# Side-chain substitutions in a minibinder against a hemerythrin-like protein

A lone tryptophan marks the site considered here on a hemerythrin-like metal-binding protein from Cyanophyceae. The site spans helices and a neighbouring loop, mixing nonpolar, polar and charged side chains.

Target sequence: MAIAYWRDEYCTGHQQVDQEHQTLFTLVNTLHDAMIQQADHATLITLLDTLANHTVQHFQSEEELMVAARYPDYARHKQSHDRLKTKVNNLLSQFNCQEIQISLELTEFLTEWLSHHIKGEDQKMIQFFHTQSPLQSSSMVSV

Starting minibinder, 64 residues: SMMRRLLRLARESRRRVRRAEREGDPRELERAKRLFFKTLLYEFALIENPAIEPAADEFIREAQ

Folding the sequences together gives this model.
């Protein structure tokens, strides 16, 4: 059962960023379904590690775009990325040592975080990118 | 600072989760898990928008 449905409202209009977001939603759903199907501890840890790695790669991709565009709110946006990476790494360590059991509340949290971050911070970022290249966007949209 | 208060609450709620699991207290386990993950969401919300600081303060007071 999927918990992180992709929705049109998550589209930023940037093809690479939107594809990477869809991949993250798919990985959250894979972890969620594995928990429902009672996959073993090693399987759940592997899936969470895979999600964490793709998250890092995605954040690096966005941060490179922000640097190239000289995005004024880069530091705050990166701080949110860095905190999620730290929280996920800490949770992965706690789950691997079995200090906390992996549970459905984790995938609920990740879904809510992603939805909020995409609709807020990422869309604001992409809106700024459009102001950097308005001539190209205007040409594509001229009626 | 508000962030320091949220980080402390997250640590406290994590400890409550572990204790509730050991003691087999399903009602406390549910409450502690909800508190832990809701606290994490406030941490991120505060980074993204400092104007939510009054809402974060209210959340912390109600959780204690």
């Amino acid at each position: 059962m999927a918990i992180a449905y992709w929705r049109d409202e998550y589209c930023t209009g940037h093809q690479q960023v939107d594809q990477e977001h869809q991949t993250l939603f798919t990985l959250v759903n894979t972890l969620h379904d594995a928990m429902i199907q009672q996959a073993d501890h090693a399987t759940l840890i592997t899936l969470l590690d895979t999600l964490a790695n793709h998250t890092v790669q995605h954040f690096q991709s966005e941060e490179e775009l922000m640097v190239a565009a000289r995005y004024p709110d880069y530091a705050r946006h990166k701080q949110s990325h860095d905190r999620l990476k730290t929280k996920v790494n800490n949770l992965l360590s706690q789950f691997n040592c079995q200090e906390i059991q992996i549970s459905l509340e984790l995938t609920e949290f990740l879904t809510e975080w992603l939805s909020h971050h995409i609709k807020g911070e990422d869309q604001k970022m992409i809106q700024f990118f459009h102001t950097q290249s308005p001539l190209q966007s205007s040409s594509m949209v001229s009626v | 600072s508000m962030m320091r208060r949220l980080l402390r609450l997250a640590r406290e709620s994590r400890r409550r989760v572990r204790r509730a699991e050991r003691e087999g207290d399903p009602r406390e386990l549910e409450r502690a898990k909800r508190l832990f993950f809701k606290t994490l969401l406030y941490e991120f919300a505060l980074i993204e928008n400092p104007a939510i600081e009054p809402a974060a303060d209210e959340f912390i007071r109600e959780a204690q």

Every structure and effect described here was predicted, and none came from a binding measurement. Each variant was made from the best design so far and compared with it. Substitutions always refer to the binder.

## 1. p.Phe44Ser

Phe44, on the binder's second helix, lay against target Arg83, Leu84, Lys87, Phe109 and Trp113. With serine there, predicted affinity was lower, and phenylalanine stayed. The variant could not be placed reliably on the target. A small hydroxyl side chain probably could not fill the space left by the ring.

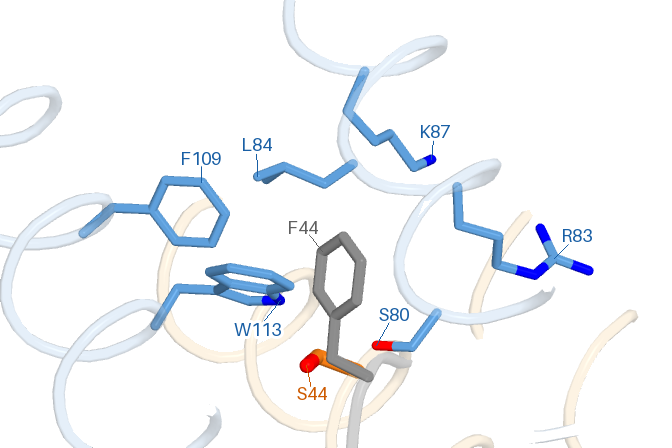
The p.Phe44Ser variant laid onto the earlier pose, with the old side chain gray, the new one orange and target residues, including Leu84, Phe109 and Trp113, blue. Dashes in these pictures mark polar contacts in a single prediction; the discussion ignores those that don't recur across predictions.

## 2. p.Val17Trp

Val17, on the binder's first helix, touched only Ile100 in the target loop. Tryptophan was predicted to strengthen binding greatly and was carried forward. It kept the Ile100 contact and also reached target Leu91, suggesting that the broad indole ring bridged nonpolar surfaces too far apart for valine.

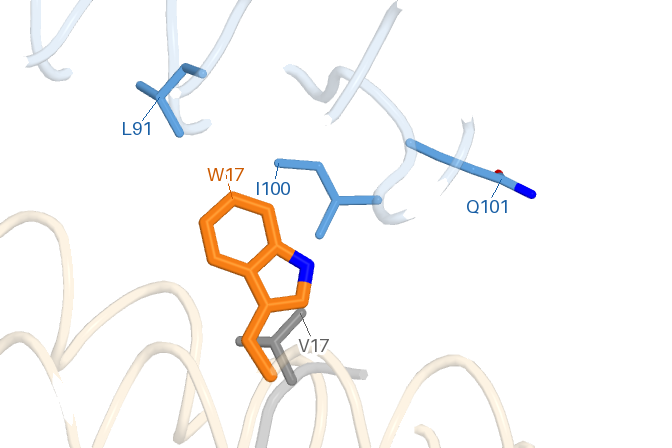
Close-up of p.Val17Trp with target Leu91, Ile100 and Gln101.

## 3. p.Leu41Ala

The binder's second helix met target Phe109 and Glu112 through Leu41. The alanine variant scored far below the best design so far and was dropped. No dependable bound arrangement emerged, perhaps because a single methyl group covered too little of the target's Phe109 ring.

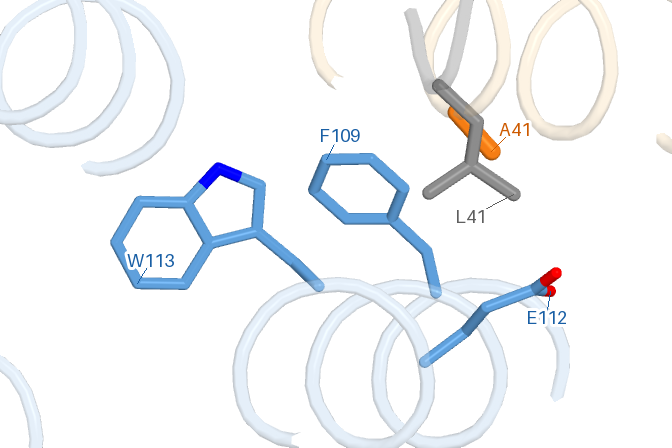
Close-up of p.Leu41Ala with target Phe109, Glu112 and Trp113.

## 4. p.Glu43Ile

Glu43, also on the binder's second helix, formed a salt bridge with target Lys87. Isoleucine was predicted to destabilize the complex severely, so glutamate remained. The variant's position was uncertain, but an uncharged side chain cannot form a salt bridge, and that loss was a plausible cause.

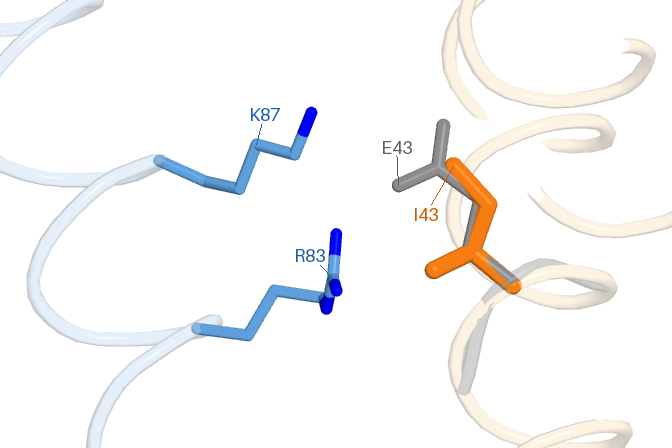
The p.Glu43Ile variant laid onto the earlier pose, beside target Arg83 and Lys87.

## 5. p.Leu40Glu

Binder Leu40 rested against target Lys87 and Phe109. With glutamate in its place, the modelled interface deteriorated sharply, and the substitution was discarded. There was no trustworthy pose to inspect. The cost of taking a carboxylate out of water beside Phe109 may have outweighed any attraction to Lys87.

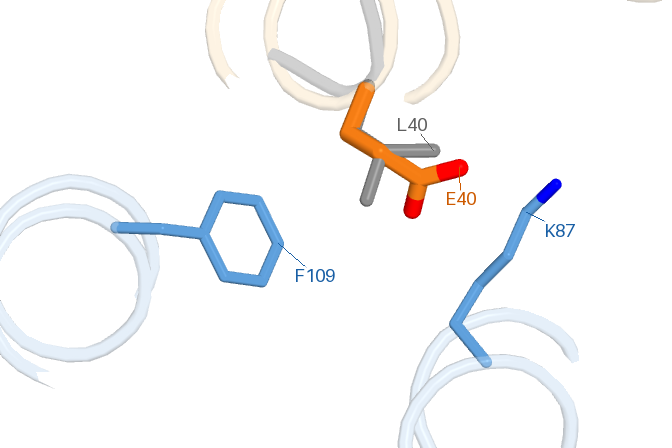
The p.Leu40Glu variant overlaid on the earlier pose, with target Lys87 and Phe109.

## 6. p.Lys33Gly

Lys33, on the binder's second helix, made a hydrogen bond to target Ser103 and a salt bridge with target Glu105. Glycine left predicted affinity essentially unchanged, and lysine was retained. Gly33 only grazed Glu105, binder Glu30 came near that same negative charge, and binder Trp17 lost contact with target Leu91. These seemingly unfavorable changes did not explain the neutral result.

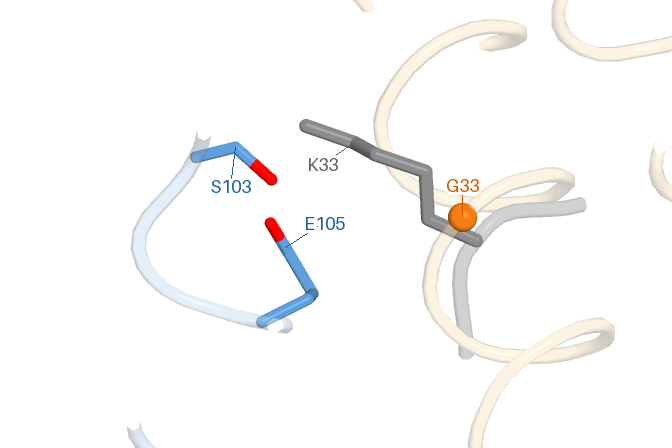
Close-up of p.Lys33Gly with target Ser103 and Glu105.

## 7. p.Glu21Tyr

Glu21, on the binder's first helix, touched target Ile100 and Gln101 and hydrogen-bonded to the latter's backbone. Predicted affinity was higher with tyrosine, making this the best design so far. Tyr21 lost the hydrogen bond but lay along target Glu99, Ile100 and Gln101. An uncharged, less polar side chain may have better suited a loop presenting an acid beside an isoleucine.

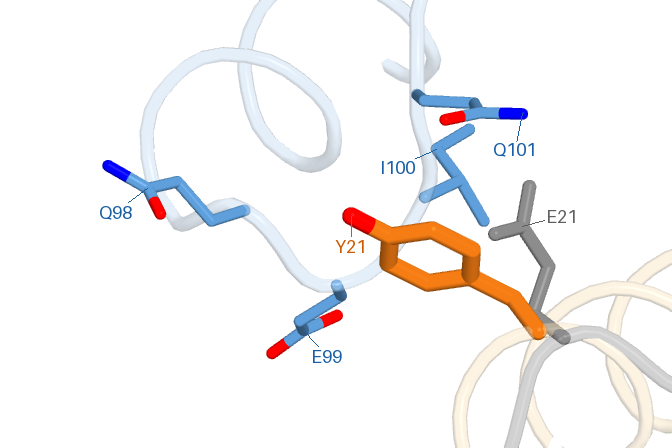
Close-up of p.Glu21Tyr with target Gln98, Glu99, Ile100 and Gln101.

## 8. p.Lys33Asn

In the updated design, binder Lys33 still formed its salt bridge with target Glu105. Asparagine was predicted to weaken binding greatly and was not adopted. It touched Glu105 and hydrogen-bonded to target Ser103, while binder Trp17 lost target Leu91 and binder Tyr21 lost target Glu99 and Ile100. Since glycine had been tolerated, albeit before Tyr21 was present, disturbed packing along the loop seemed a likelier cause than the missing charge alone.

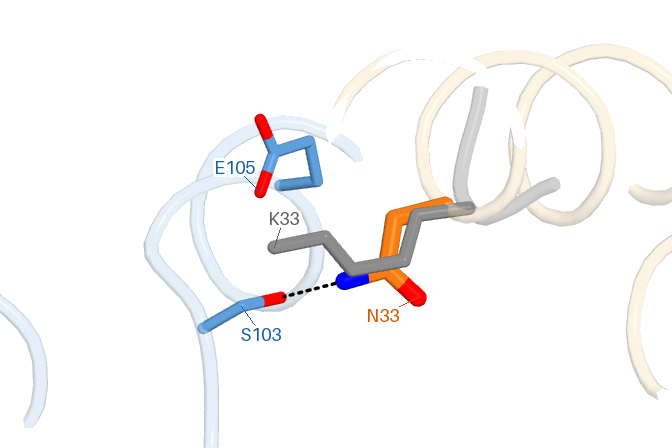
Close-up of p.Lys33Asn with target Ser103 and Glu105.

## 9. p.Trp17Val

Binder Trp17 spanned target Leu91 and Ile100, and this substitution restored the starting residue. Predicted affinity was much lower, so tryptophan stayed. Valine again reached only Ile100, which suggested that binder Tyr21 could not make up for the missing indole.

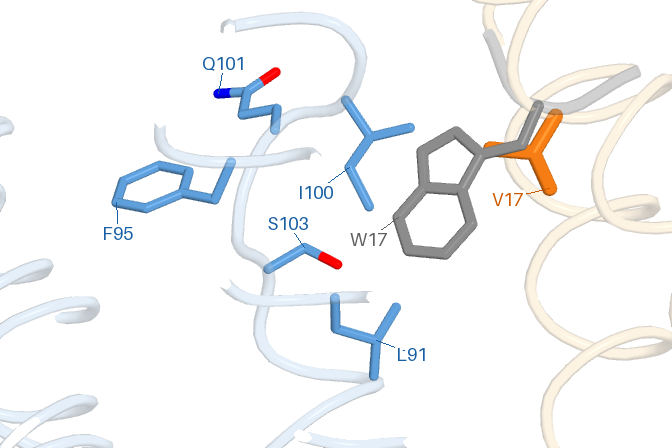
Close-up of p.Trp17Val with target residues including Leu91, Phe95 and Ile100.

## 10. p.Leu40Asp

Aspartate replaced binder Leu40, which contacted target Lys87 and Phe109. This variant scored far below the best design so far and was set aside. Asp40 kept both neighbours and formed a salt bridge with Lys87, which binder Phe44 now touched too. As with glutamate, burying a charge beside an aromatic ring probably cost more than an ion pair could repay.

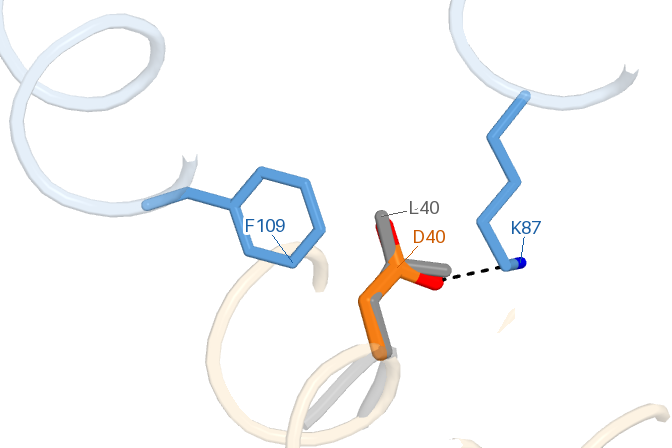
Close-up of p.Leu40Asp with target Lys87 and Phe109.

## 11. p.Leu7Glu

Leu7, early in the binder's first helix, made only glancing contact with target Arg83 and Lys87. Glutamate was predicted to stabilize the complex and was kept. It formed a salt bridge with Arg83, against which binder Met3 also settled. Here an acid apparently gained a charged partner while giving up little nonpolar packing.

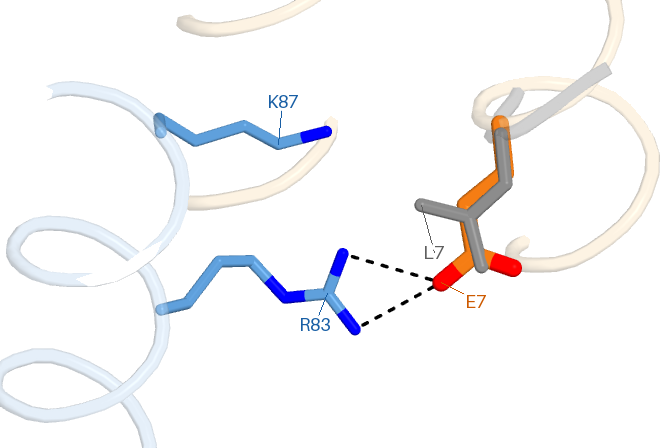
Close-up of p.Leu7Glu with target Arg83 and Lys87.

## 12. p.Glu48Pro

Glu48, late in the binder's second helix, had a backbone hydrogen bond with target Arg76 and a hydrogen bond to target His116, but lay against the like-charged target Glu121. The modelled interface deteriorated with proline, which was rejected. Pro48 touched only Glu121. Binder Ile47 gained packing against Arg76, while binder Arg14 and Trp17 lost target Gln94 and Phe95, respectively. Lost hydrogen bonds and a constrained backbone probably outweighed any relief from repulsion.

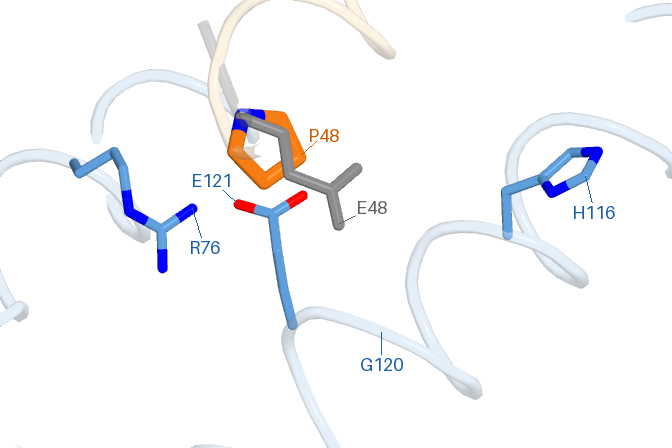
Close-up of p.Glu48Pro with target Arg76, His116, Gly120 and Glu121.

## 13. p.Phe36Leu

From the binder's second helix, Phe36 leaned on target Leu91. Leucine gave a much lower predicted affinity, and the ring was retained. Leu36 scarcely reached Leu91, and binder Arg14 and Trp17 again parted from target Gln94 and Phe95. The ring's bulk may have supported neighbouring contacts as well as its own.

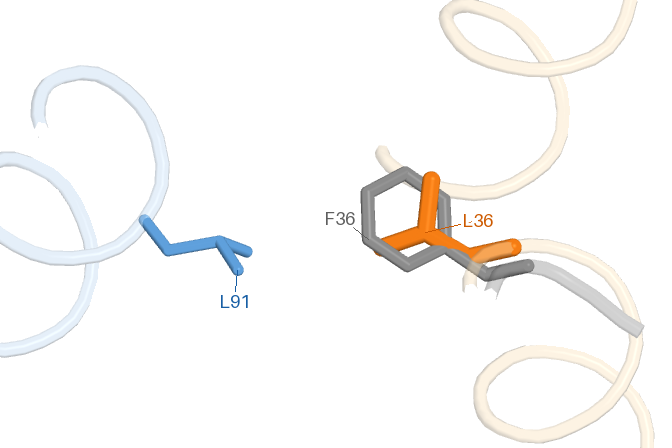
Close-up of p.Phe36Leu with target Leu91.

## 14. p.Glu43Met

By this stage, binder Glu43 formed salt bridges with both Arg83 and Lys87 of the target. Methionine was predicted to weaken binding severely and was not kept. The bound geometry was again uncertain. Flexible methionine fared like branched isoleucine, pointing to the lost charge more than to shape.

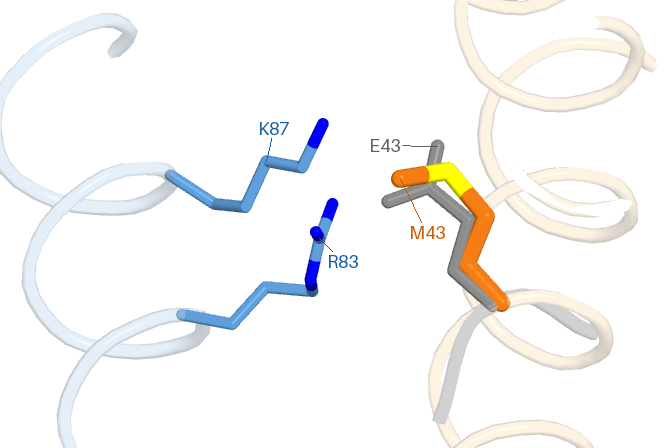
The p.Glu43Met variant laid onto the earlier pose, beside target Arg83 and Lys87.

## 15. p.Phe37Val

Binder Phe37 sat among target Leu91, Glu105, Leu106 and Phe109. On substitution with valine the modelled interface deteriorated greatly, so phenylalanine remained. Val37 reached only Glu105 and Phe109. Binder Trp17 also lost target Phe95, and binder Lys33 lost its hydrogen bond to target Ser103. Valine was probably too short to fill the space beside the two target leucines.

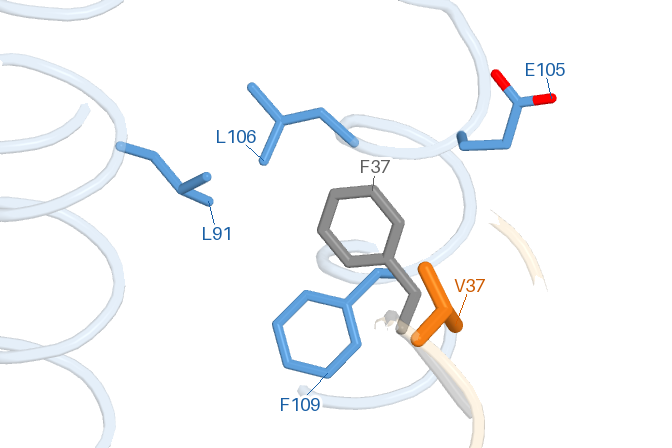
Close-up of p.Phe37Val with target Leu91, Glu105, Leu106 and Phe109.

## 16. p.Trp17Tyr

Binder Trp17 now contacted target Leu91, Phe95 and Ile100. The tyrosine variant scored far below the best design so far and was dropped. Tyr17 kept only Ile100 of these, adding a hydrogen bond to the backbone of target Gln101. Binder Met3 lost target Arg83, and binder Tyr21 lost target Glu99 and Ile100. An aromatic ring alone seemed insufficient without the breadth of the indole.

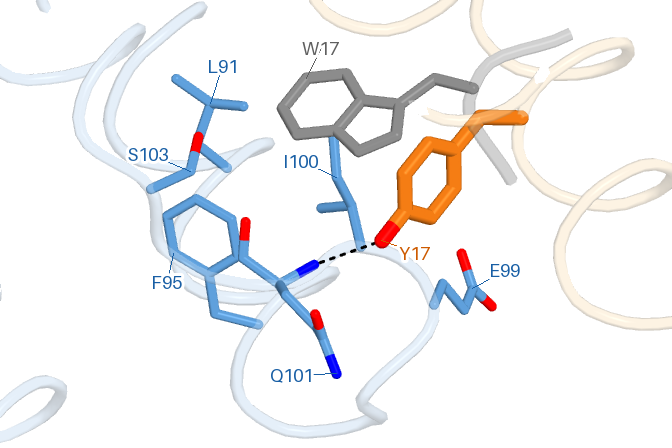
Close-up of p.Trp17Tyr with target residues including Leu91, Phe95, Ile100 and Gln101.

## 17. p.Tyr21Val

Binder Tyr21 lay along target Glu99, Ile100 and Gln101. Predicted affinity was about the same with valine, and tyrosine stayed. Val21 touched only Ile100. The earlier gain at this position may therefore have come from removing the acid or offering Ile100 a nonpolar neighbour, more than from the ring's wider reach.

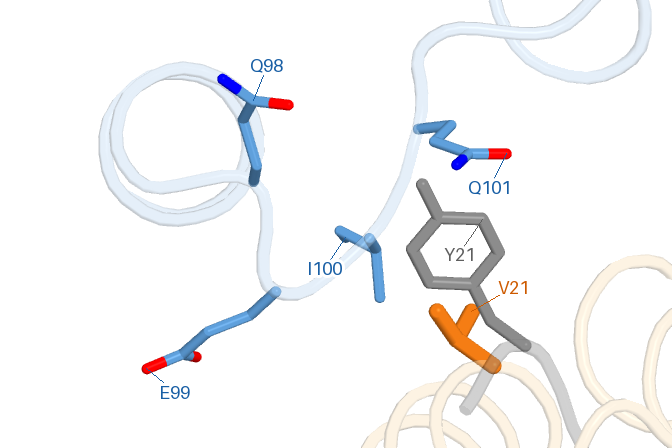
Close-up of p.Tyr21Val with target Gln98, Glu99, Ile100 and Gln101.

## The resulting design

The best design overall carried p.Leu7Glu + p.Val17Trp + p.Glu21Tyr. Its predicted affinity was far higher than that of the starting design, and its interface was modelled with confidence.

Final sequence: SMMRRLERLARESRRRWRRAYREGDPRELERAKRLFFKTLLYEFALIENPAIEPAADEFIREAQ

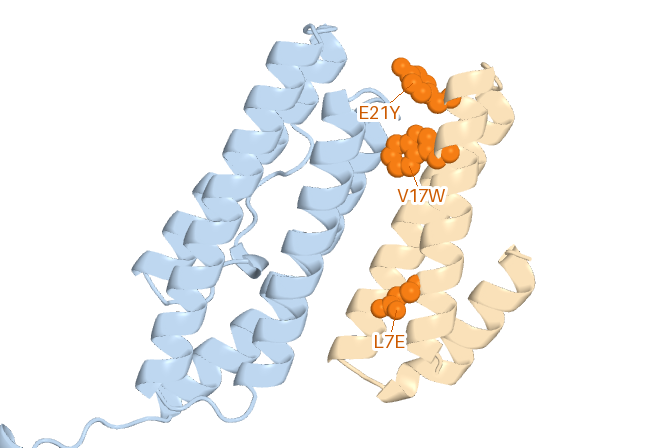
The whole final complex, with the target pale blue, the binder pale orange and the substituted binder side chains Glu7, Trp17 and Tyr21 as orange spheres.

## What this target wants from a binder

The predictions favored large nonpolar side chains across the site. Binder Trp17 covered target Leu91, Phe95 and Ile100, with binder Phe36 and Phe37 also meeting Leu91. Binder Phe37, Leu40, Leu41 and Phe44 gathered around target Phe109, and Phe44 extended to target Trp113. Smaller residues at binder positions 17, 36, 37, 41 and 44 were disfavored, as was either acid at position 40.

Negative charge was favored at binder positions 7 and 43, facing the basic patch of target Arg83 and Lys87. At binder position 21, tyrosine was preferred to glutamate, and valine served about as well as tyrosine. The hydrogen-bonding binder Glu48 was preferred to proline, while position 33 accepted lysine or, in an earlier design, glycine, but fared poorly with asparagine.

The predictions also argued against trading broad nonpolar contact for a polar bond: binder Asp40 gained a salt bridge and binder Tyr17 a hydrogen bond, yet each gave a much lower predicted affinity.